# Reading the helical face of a bacterial response regulator

A leucine sits among glutamates on one helix of this target, a bacterial response regulator, offering a hydrophobic foothold in acidic surroundings. A 90-residue minibinder lays its β-strands across that helix.

Target sequence: MAAMTIDTAAALVLVVDDSADAAESLALVLELEGFRTLTAHDGRSALDRIGQERPDAVLLDLGLPDLDGVEVGRRIRALADGDGILIVALSGHGGQDDLAATRAAGFDAHLVKPVDPGRIVALLGAPRGPAADPGTPIAATWSKTR

Starting binder sequence: QSEREPVAAIKAEVGGISYTVGVRKVEGRALVLVYWRDENGKLRPVSVRRESPDETAEELIDELKSKLAEVSENARRFVEEYRDEILSML

In silico complex, binder last:
């Protein structure tokens, strides 16, 4: 019988949410799906964690207590190799202006709360092509196709 | 170095659907999560956290089963079937 181990070649995902319960629950789902995770509960901590260990992806709640989440995304993009990090916005707002702001800051996707963790897992497992799908955030792309 | 332990997990099928339960301690408190993919492929997670040192592992698992009964009887049965194994991870 093979024991389940979450290891080797697993992508590292940073979950940023000021609710510790939300961050920890999502991180556990991701770990059970085979990812490694880190958590942070504000923008400053998130940037510090990225500096200590570069994640492959960041799930970023935009409603952070200390920094504008869109600005955190911009700072991640300004890092060396920051373009290689998948950045997903999580927010309560899915209007056109909100989606435009995250797109302009270089976010790869924008999911409107409440977030289906399966959508996150699918994003994290999808191949990231070079600029091939400059992204309409997933909420805008997925919502109510006819 | 990470302060978090590796995730312990059990995966099994009930009624043709695969269920996973994972346990992790965060700051010394257990977090237990069950998830599965429903018939539409949507991932359904349910979790509980031990909030008090006085709460027993048995009470925590009973709380999990109560939450699961609201959304999936098969998920509740999965937890009941593997109750002893889940308790051993807590």
């Amino acid at each position: 019988m093979a024991a389940m181990t979450i290891d080797t070649a697993a992508a590292l995902v940073l979950v940023v949410d000021d609710s510790a319960d939300a961050a920890e629950s999502l991180a556990l789902v991701l770990e059970l799906e085979g990812f490694r995770t880190l958590t942070a509960h504000d923008g400053r901590s998130a940037l510090d964690r990225i500096g200590q260990e570069r994640p492959d992806a960041v799930l970023l709640d935009l409603g952070l207590p200390d920094l504008d989440g869109v600005e955190v995304g911009r700072r991640i993009r300004a890092l060396a190799d920051g373009d290689g990090i998948l950045i997903v916005a999580l927010s309560g707002h899915g209007g056109q202006d909100d989606l435009a702001a995250t797109r302009a800051a270089g976010f790869d996707a924008h999911l409107v709360k409440p977030v289906d963790p399966g959508r996150i897992v699918a994003l994290l497992g999808a191949p990231r092509g070079p600029a091939a799908d400059p992204g309409t955030p997933i909420a805008a792309t997925w919502s109510k196709t006819r | 170095q990470s302060e978090r332990e590796p995730v312990a997990a059990i995966k099994a099928e009930v009624g043709g659907i695969s269920y996973t339960v994972g346990v992790r301690k965060v700051e010394g408190r257990a977090l237990v999560l069950v998830y599965w993919r429903d018939e539409n492929g949507k991932l359904r997670p349910v979790s509980v956290r031990r909030e008090s040192p006085d709460e027993t592992a048995e009470e925590l698992i009973d709380e999990l089963k109560s939450k699961l009964a609201e959304v999936s009887e098969n998920a509740r049965r999965f937890v009941e079937e593997y109750r002893d194994e889940i308790l051993s991870m807590l």

All structures here are computed, as is every verdict on whether binding rises, falls or holds; nothing is measured. That leucine is target Leu28. Mutations are always in the binder, and each variant is made from and compared with the baseline, the best design so far.

## The sheet over the target helix

Binder Gly22 grazes target Leu28 and Leu32, while Leu33, on the next strand, packs against target Leu28 and Val29. What does Gly22Leu+Leu33Ile do to affinity?

Prediction: It lowers it sharply, and no reliable pose emerges. Added bulk at 22 or β-branching at 33 may crowd the helix, but the effects cannot be separated.

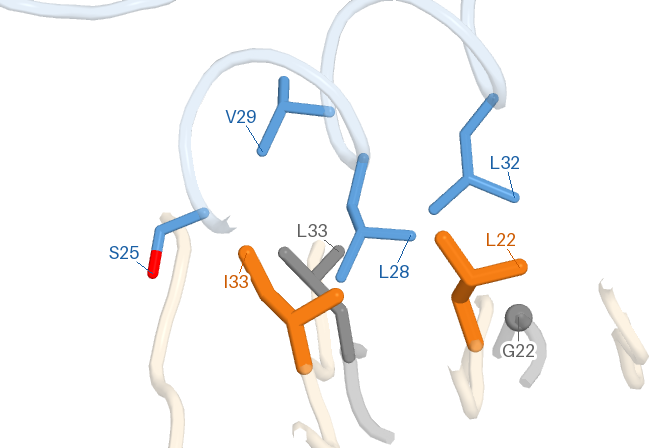
Gly22Leu+Leu33Ile near target Leu28, Val29 and Leu32, with old side chains gray, new ones orange and target residues blue. Dashes in these pictures mark polar contacts in a single prediction; the text goes by what most predictions agree on, which may be fewer bonds.

Binder strand residues Thr20 and Lys42 rest on target Leu32 and Asp116, respectively. Is Thr20Asp+Lys42Gln a downgrade from the baseline?

Prediction: Yes, a downgrade, with no dependable pose. A carboxylate beside a leucine and the loss of a positive charge near an aspartate are both plausible costs.

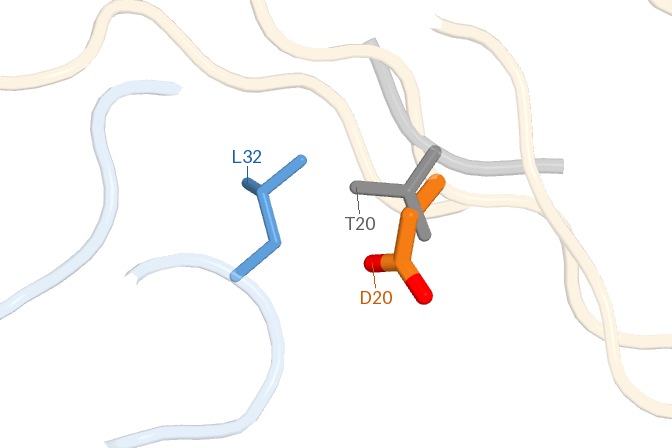
Thr20Asp beside target Leu32.

## The N-terminal loop and neighboring strands

Val7, in the binder's N-terminal loop, touches target Ile6, Leu28, Glu31 and Leu32. Does Val7Ile retain, exceed or fall short of baseline binding?

Prediction: It exceeds it and becomes the baseline. Ile7 packs on target Leu28 and Glu31, and binder Arg4 gains a hydrogen bond to the backbone of target Thr37. The larger hydrophobic side chain probably seats the loop better.

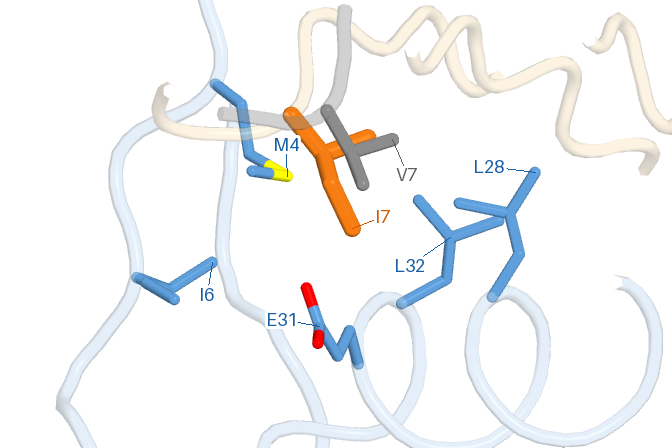
Val7Ile among target Ile6, Leu28, Glu31 and Leu32.

Arg24, on the binder's second strand, forms salt bridges with target Glu24 and Glu31. How does Arg24Gln affect affinity?

Prediction: It leaves it about unchanged, so Arg24 stays. The pose shifts, Gln24 leans on target Leu28, and binder Arg49 meets target Glu24. This packing may offset the lost charge pairing.

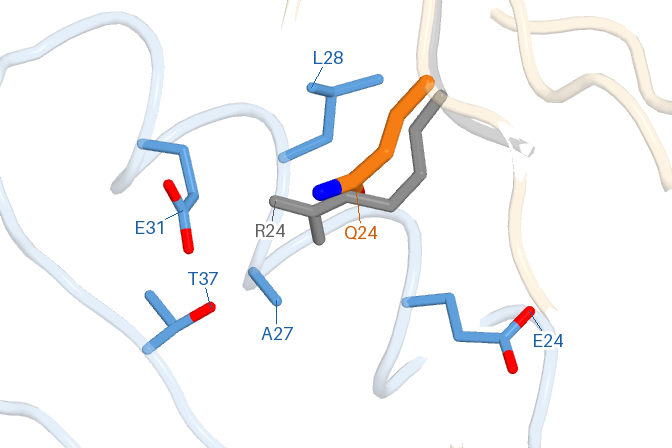
Arg24Gln near target Glu24, Leu28 and Glu31.

Binder Arg4 pairs with target Glu24 and Glu31 and hydrogen-bonds to target Thr37. Binder Leu33 covers target Ser25, Leu28 and Val29, while helical Tyr82 has no lasting contact. Should Arg4Trp+Leu33Phe+Tyr82Ser count as a downgrade?

Prediction: Yes, a severe one, with no credible pose. Tryptophan cannot form salt bridges, phenylalanine may be too bulky, and serine could weaken the binder's fold; any of these might be responsible.

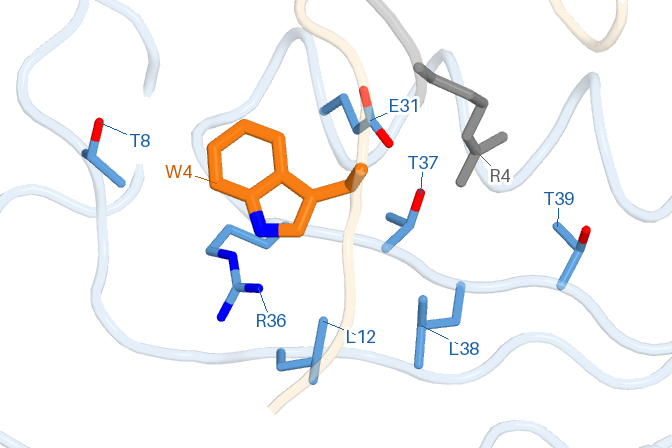
Arg4Trp, laid onto the earlier design's pose, near target Glu31, Thr37 and Thr39.

## The edges of the site

Binder Ser2 has no steady partner, and Leu43, on the fourth strand, touches target Gly118. Does Ser2Pro+Leu43Ile match, surpass or trail the baseline?

Prediction: It surpasses it, and both mutations carry forward. In a shifted pose, Ile43 packs on target Val29, Pro117 and Gly118 and makes a backbone hydrogen bond to target Asp116. Pro2 has no steady contact but might stiffen the loop, so the credit is unresolved.

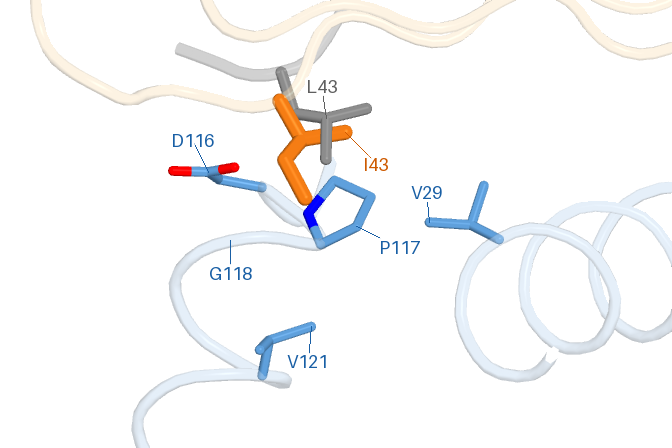
Leu43Ile near target Val29, Asp116, Pro117 and Gly118.

Gln1, at the binder's tip, makes no consistent target contact. What does Gln1His do to affinity?

Prediction: It lowers it. His1 brushes target Arg49, while binder Arg4 loses its hydrogen bond to the target Thr37 backbone and binder Arg49 stops packing on target Asp21. Why these losses follow is unclear.

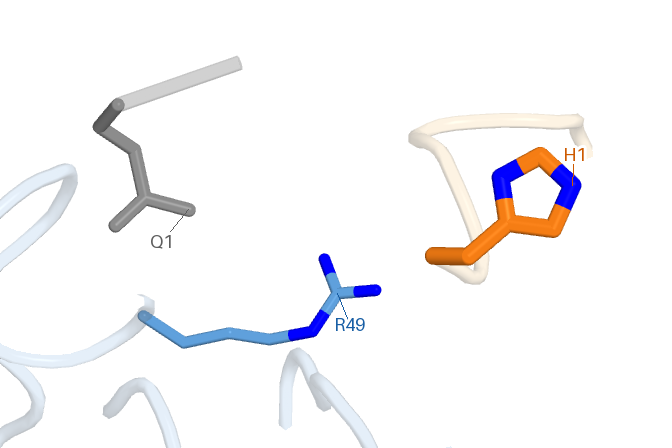
Gln1His beside target Arg49, with the old binder laid onto the new pose.

Binder Ile7 packs on target Leu28 and Glu31, and loop residue Glu51 lies near the like charge of target Asp21. Is Ile7Ala+Glu51Asp a step down?

Prediction: Yes, a step down. The pose moves, Ala7 only skims target Leu28, Glu31 and Leu32, and Asp51 has no steady contact. Lost packing at 7 probably outweighs any relief from repulsion.

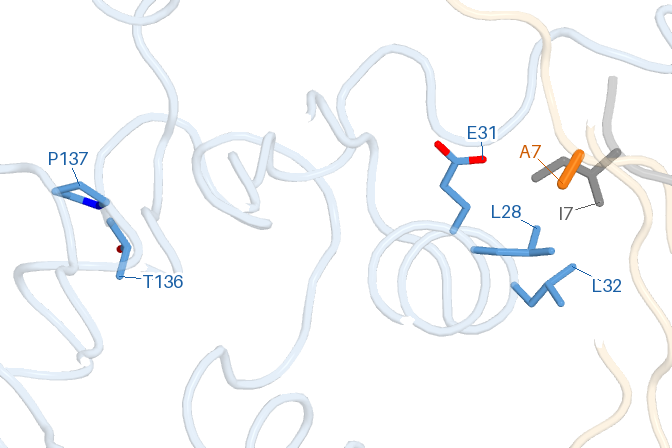
Ile7Ala near target Leu28, Glu31 and Leu32.

Binder Arg49, on the fourth strand, packs against target Asp21 and forms a salt bridge with it. Does Arg49Leu keep, exceed or fall short of baseline binding?

Prediction: It falls short. Leu49 hardly reaches target Asp21, the pose shifts, and binder Arg4 releases the target Thr37 backbone. Leucine may be too short to maintain this edge of the interface.

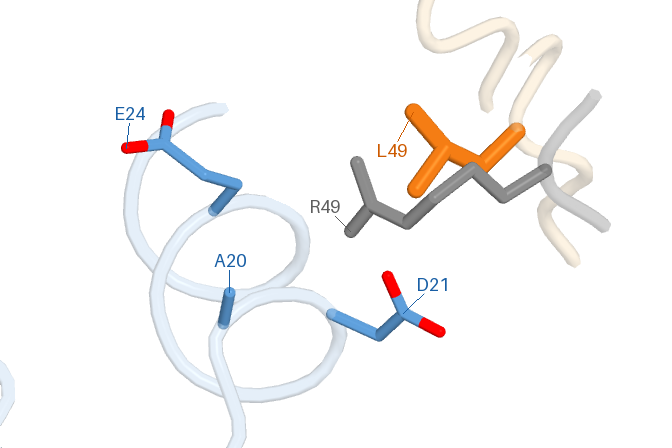
Arg49Leu near target Asp21 and Glu24.

## The central strands and the binder's helix

Binder Val26 rests on target Glu24, binder Leu33 covers target Ser25, Leu28 and Val29, and helical Glu81 has no steady partner. How does Val26Arg+Leu33Asn+Glu81Tyr affect affinity?

Prediction: It lowers it greatly, leaving no trustworthy pose. Burying a polar amide against hydrophobic residues is a likely cost, though the other mutations may contribute.

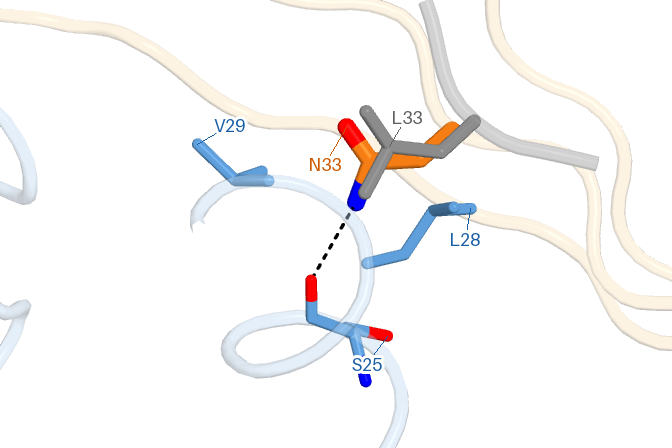
Leu33Asn near target Ser25, Leu28 and Val29.

Tyr82, in the binder's second helix, makes no lasting target contact. Is Tyr82Phe a downgrade?

Prediction: No, essentially a lateral move, and it is not kept. Phe82 also lacks a steady partner, suggesting that the hydroxyl matters little.

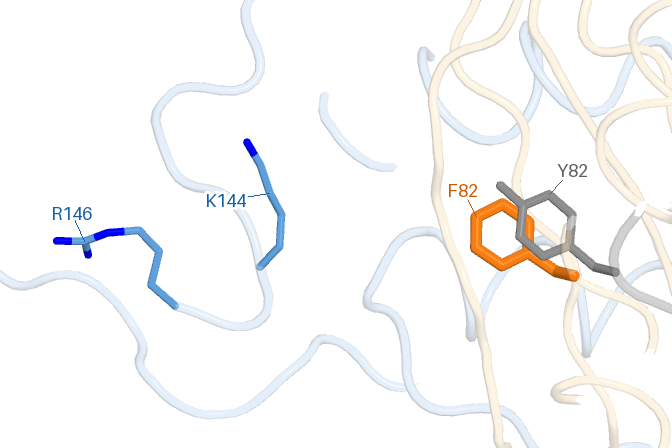
Tyr82Phe with target Lys144 and Arg146.

Binder Tyr35, on the third strand, packs on target Leu32 and Glu33 and hydrogen-bonds to the latter. Binder Ile43 contacts target Val29 and Asp116 through Gly118. Does Tyr35Leu+Ile43Leu retain, exceed or fall short of baseline binding?

Prediction: It exceeds it and becomes the baseline, restoring Leu43. The pose shifts: Leu35 packs on target Val29, Leu32 and Glu33, and Leu43 on target Glu33, Pro117 and Gly118. Binder Arg4 trades the target Thr37 backbone for Thr39, binder Arg49 gains a hydrogen bond to the target Asp21 backbone, and binder Lys42 loses its packing. The leucines may fit well enough together to outweigh the hydrogen bonds they give up.

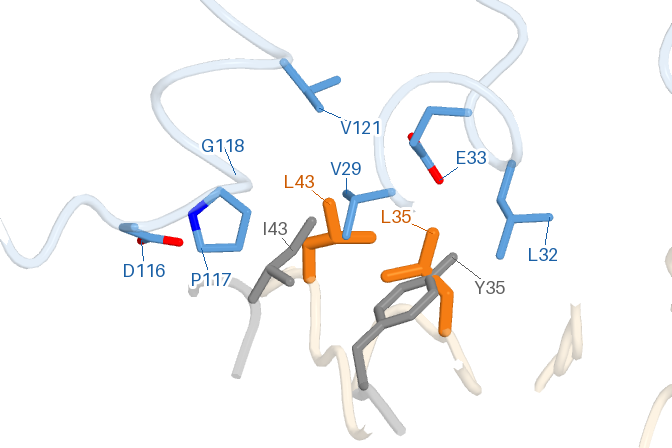
Tyr35Leu+Ile43Leu near target Val29, Leu32, Glu33 and Pro117.

On that same third strand, binder Leu31 packs against target Glu24 and Leu28, and Arg37 forms a salt bridge with target Glu33. What does Leu31Ile+Arg37His do to affinity?

Prediction: It lowers it. Ile31 keeps the same partners, but His37 scarcely touches target Glu33. The lost salt bridge is the likelier cause, even though binder Lys42 gains one with target Asp116.

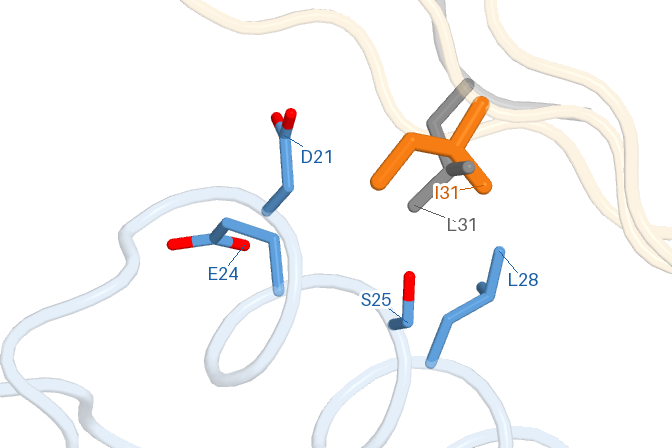
Leu31Ile near target Glu24 and Leu28.

## The acidic rim and the N-terminal segment

Binder Arg49 now holds target Asp21 through packing, a salt bridge and a backbone hydrogen bond, and also hydrogen-bonds to target Ser25. Should Arg49Phe count as a downgrade?

Prediction: No, it is roughly level, and Arg49 stays. Phe49 still packs on target Asp21. Since leucine fared worse on an earlier baseline, reach and contact area may matter more here than charge.

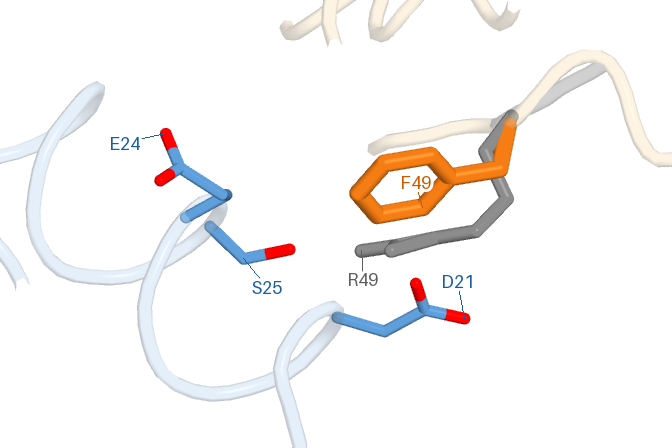
Arg49Phe near target Asp21 and Ser25, with the old binder laid onto the new pose.

Binder Ile7 lies against target Leu28, Glu31 and Leu32, while Tyr82 still has no steady contact. Does Ile7Leu+Tyr82Phe match, surpass or trail the baseline?

Prediction: It about matches it and is not adopted. Leu7 keeps the same partners and Phe82 gains none, so hydrophobic size seems more important than branching at 7.

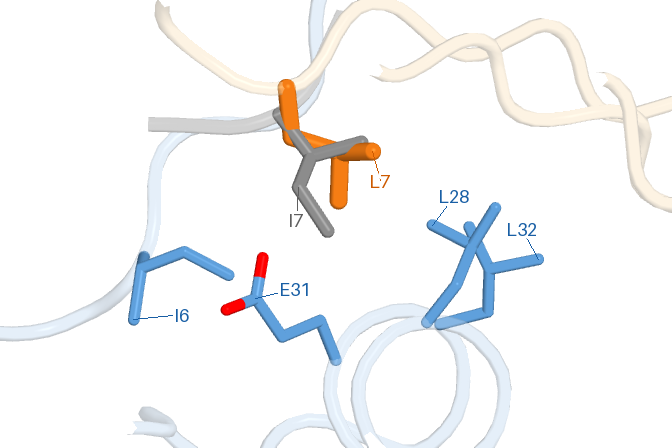
Ile7Leu among target Leu28, Glu31 and Leu32.

Binder loop residue Glu5 grazes target Glu31, first-strand Ile10 has no steady partner, and Val26 now only brushes target Glu24. How does Glu5Gly+Ile10Leu+Val26Ile affect affinity?

Prediction: It raises it, and all three carry forward. Gly5 has no steady contact, Leu10 packs on target Met1, and Ile26 packs on target Glu24. Binder Arg4 also packs on that glutamate and returns from target Thr39 to the Thr37 backbone. Closer packing and one less acid near an acidic surface could both help.

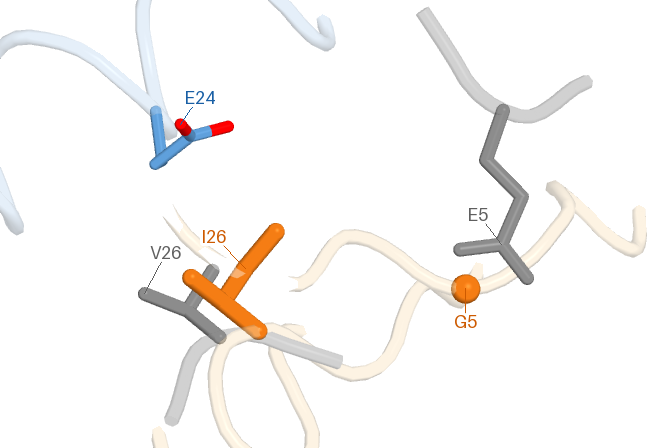
Glu5Gly and Val26Ile with target Glu24.

Binder Gln1 skims target Thr39 and Arg49, binder Arg4 engages target Glu24, Glu31 and Thr37, and binder Leu43 packs on target Glu33, Pro117 and Gly118. Is Gln1Asn+Arg4Asn+Leu43Phe a step down?

Prediction: Yes, a step down. Asn1 has no steady contact, Asn4 keeps only hydrogen bonding to target Thr37, and Phe43 additionally reaches target Val121. Binder Arg37 loses target Glu33. The forfeited salt bridges probably outweigh the gains, which include one between binder Glu3 and target Arg36.

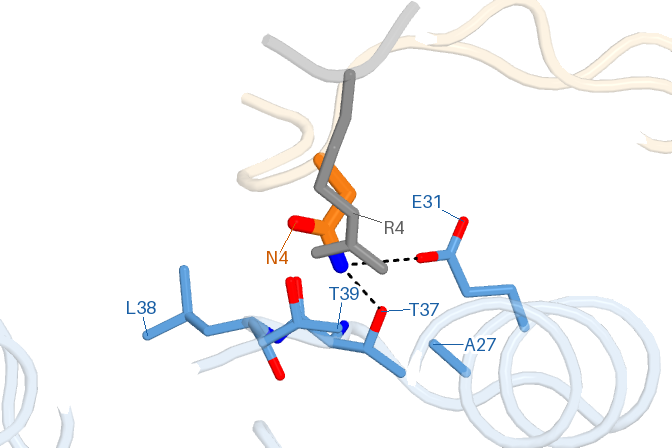
Arg4Asn near target Glu31 and Thr37, with the old binder laid onto the new pose.

Binder Gln1 lightly touches target Thr39 and Arg49, binder Arg37 pairs with target Glu33, and binder Lys42 grazes target Asp116. Does Gln1Val+Arg37Pro+Lys42His keep, exceed or fall short of baseline binding?

Prediction: It falls far short. Val1 packs on target Arg49 and His42 grazes target Asp116, but Pro37 has no steady partner. The pose shifts, with binder Leu35 leaving target Leu32 and Glu33, and binder Leu43 leaving target Pro117. Proline may distort the strand as well as remove the charge.

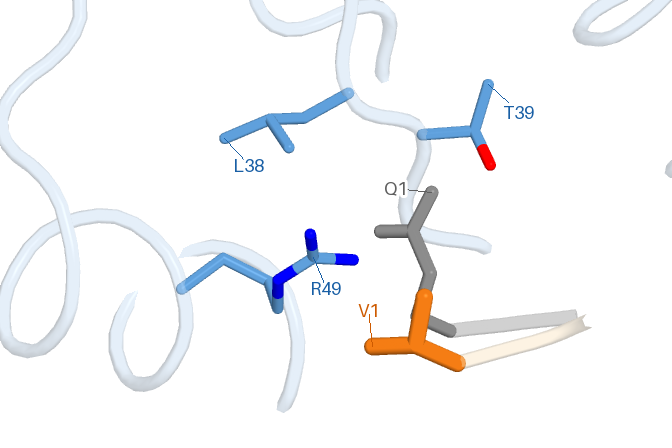
Gln1Val near target Thr39 and Arg49.

Binder Arg24 forms a salt bridge with target Glu31, and helical Ser88 just touches target Met1. What does Arg24Ile+Ser88Trp do to affinity?

Prediction: It lowers it sharply, with no convincing pose. Glutamine was tolerated at 24, so lost charge alone is an unlikely explanation. Isoleucine may suit the polar surroundings poorly, or tryptophan may crowd the target's N-terminus.

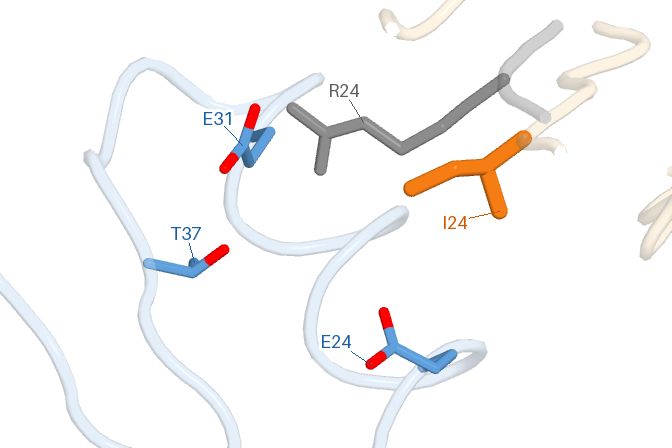
Arg24Ile near target Glu24, Glu31 and Thr37.

## What the target favors

The best design carries Ser2Pro+Glu5Gly+Val7Ile+Ile10Leu+Val26Ile+Tyr35Leu. It is predicted to bind far better than the start, with a confidently modelled interface.

Final binder sequence: QPERGPIAALKAEVGGISYTVGVRKIEGRALVLVLWRDENGKLRPVSVRRESPDETAEELIDELKSKLAEVSENARRFVEEYRDEILSML

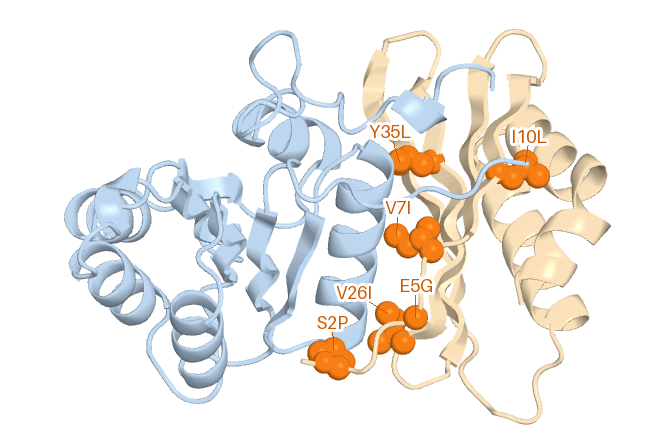
The final complex, with the target pale blue, the binder pale orange and side chains that differ from the start as orange spheres.

The predictions favor an aliphatic center over target Leu28, Val29 and Leu32: isoleucine or leucine at binder position 7, and leucines at 31, 33 and 35. Binder Thr20, Ile26, Leu43 and Pro45 extend the packing, while Leu10, Glu85 and Met89 meet target Met1.

Around that center they favor arginines: binder Arg4 for target Glu24, Glu31 and Thr37, and binder Arg37 for target Glu33. Arginine also suits binder positions 24 and 49, though glutamine and phenylalanine, respectively, do about as well.

They disfavor leucine at binder position 49 and histidine at 1. Shrinking position 7, adding an acid at 20, and replacing Arg4, Leu33 or Arg37 also look risky, although that evidence comes only from combined mutations.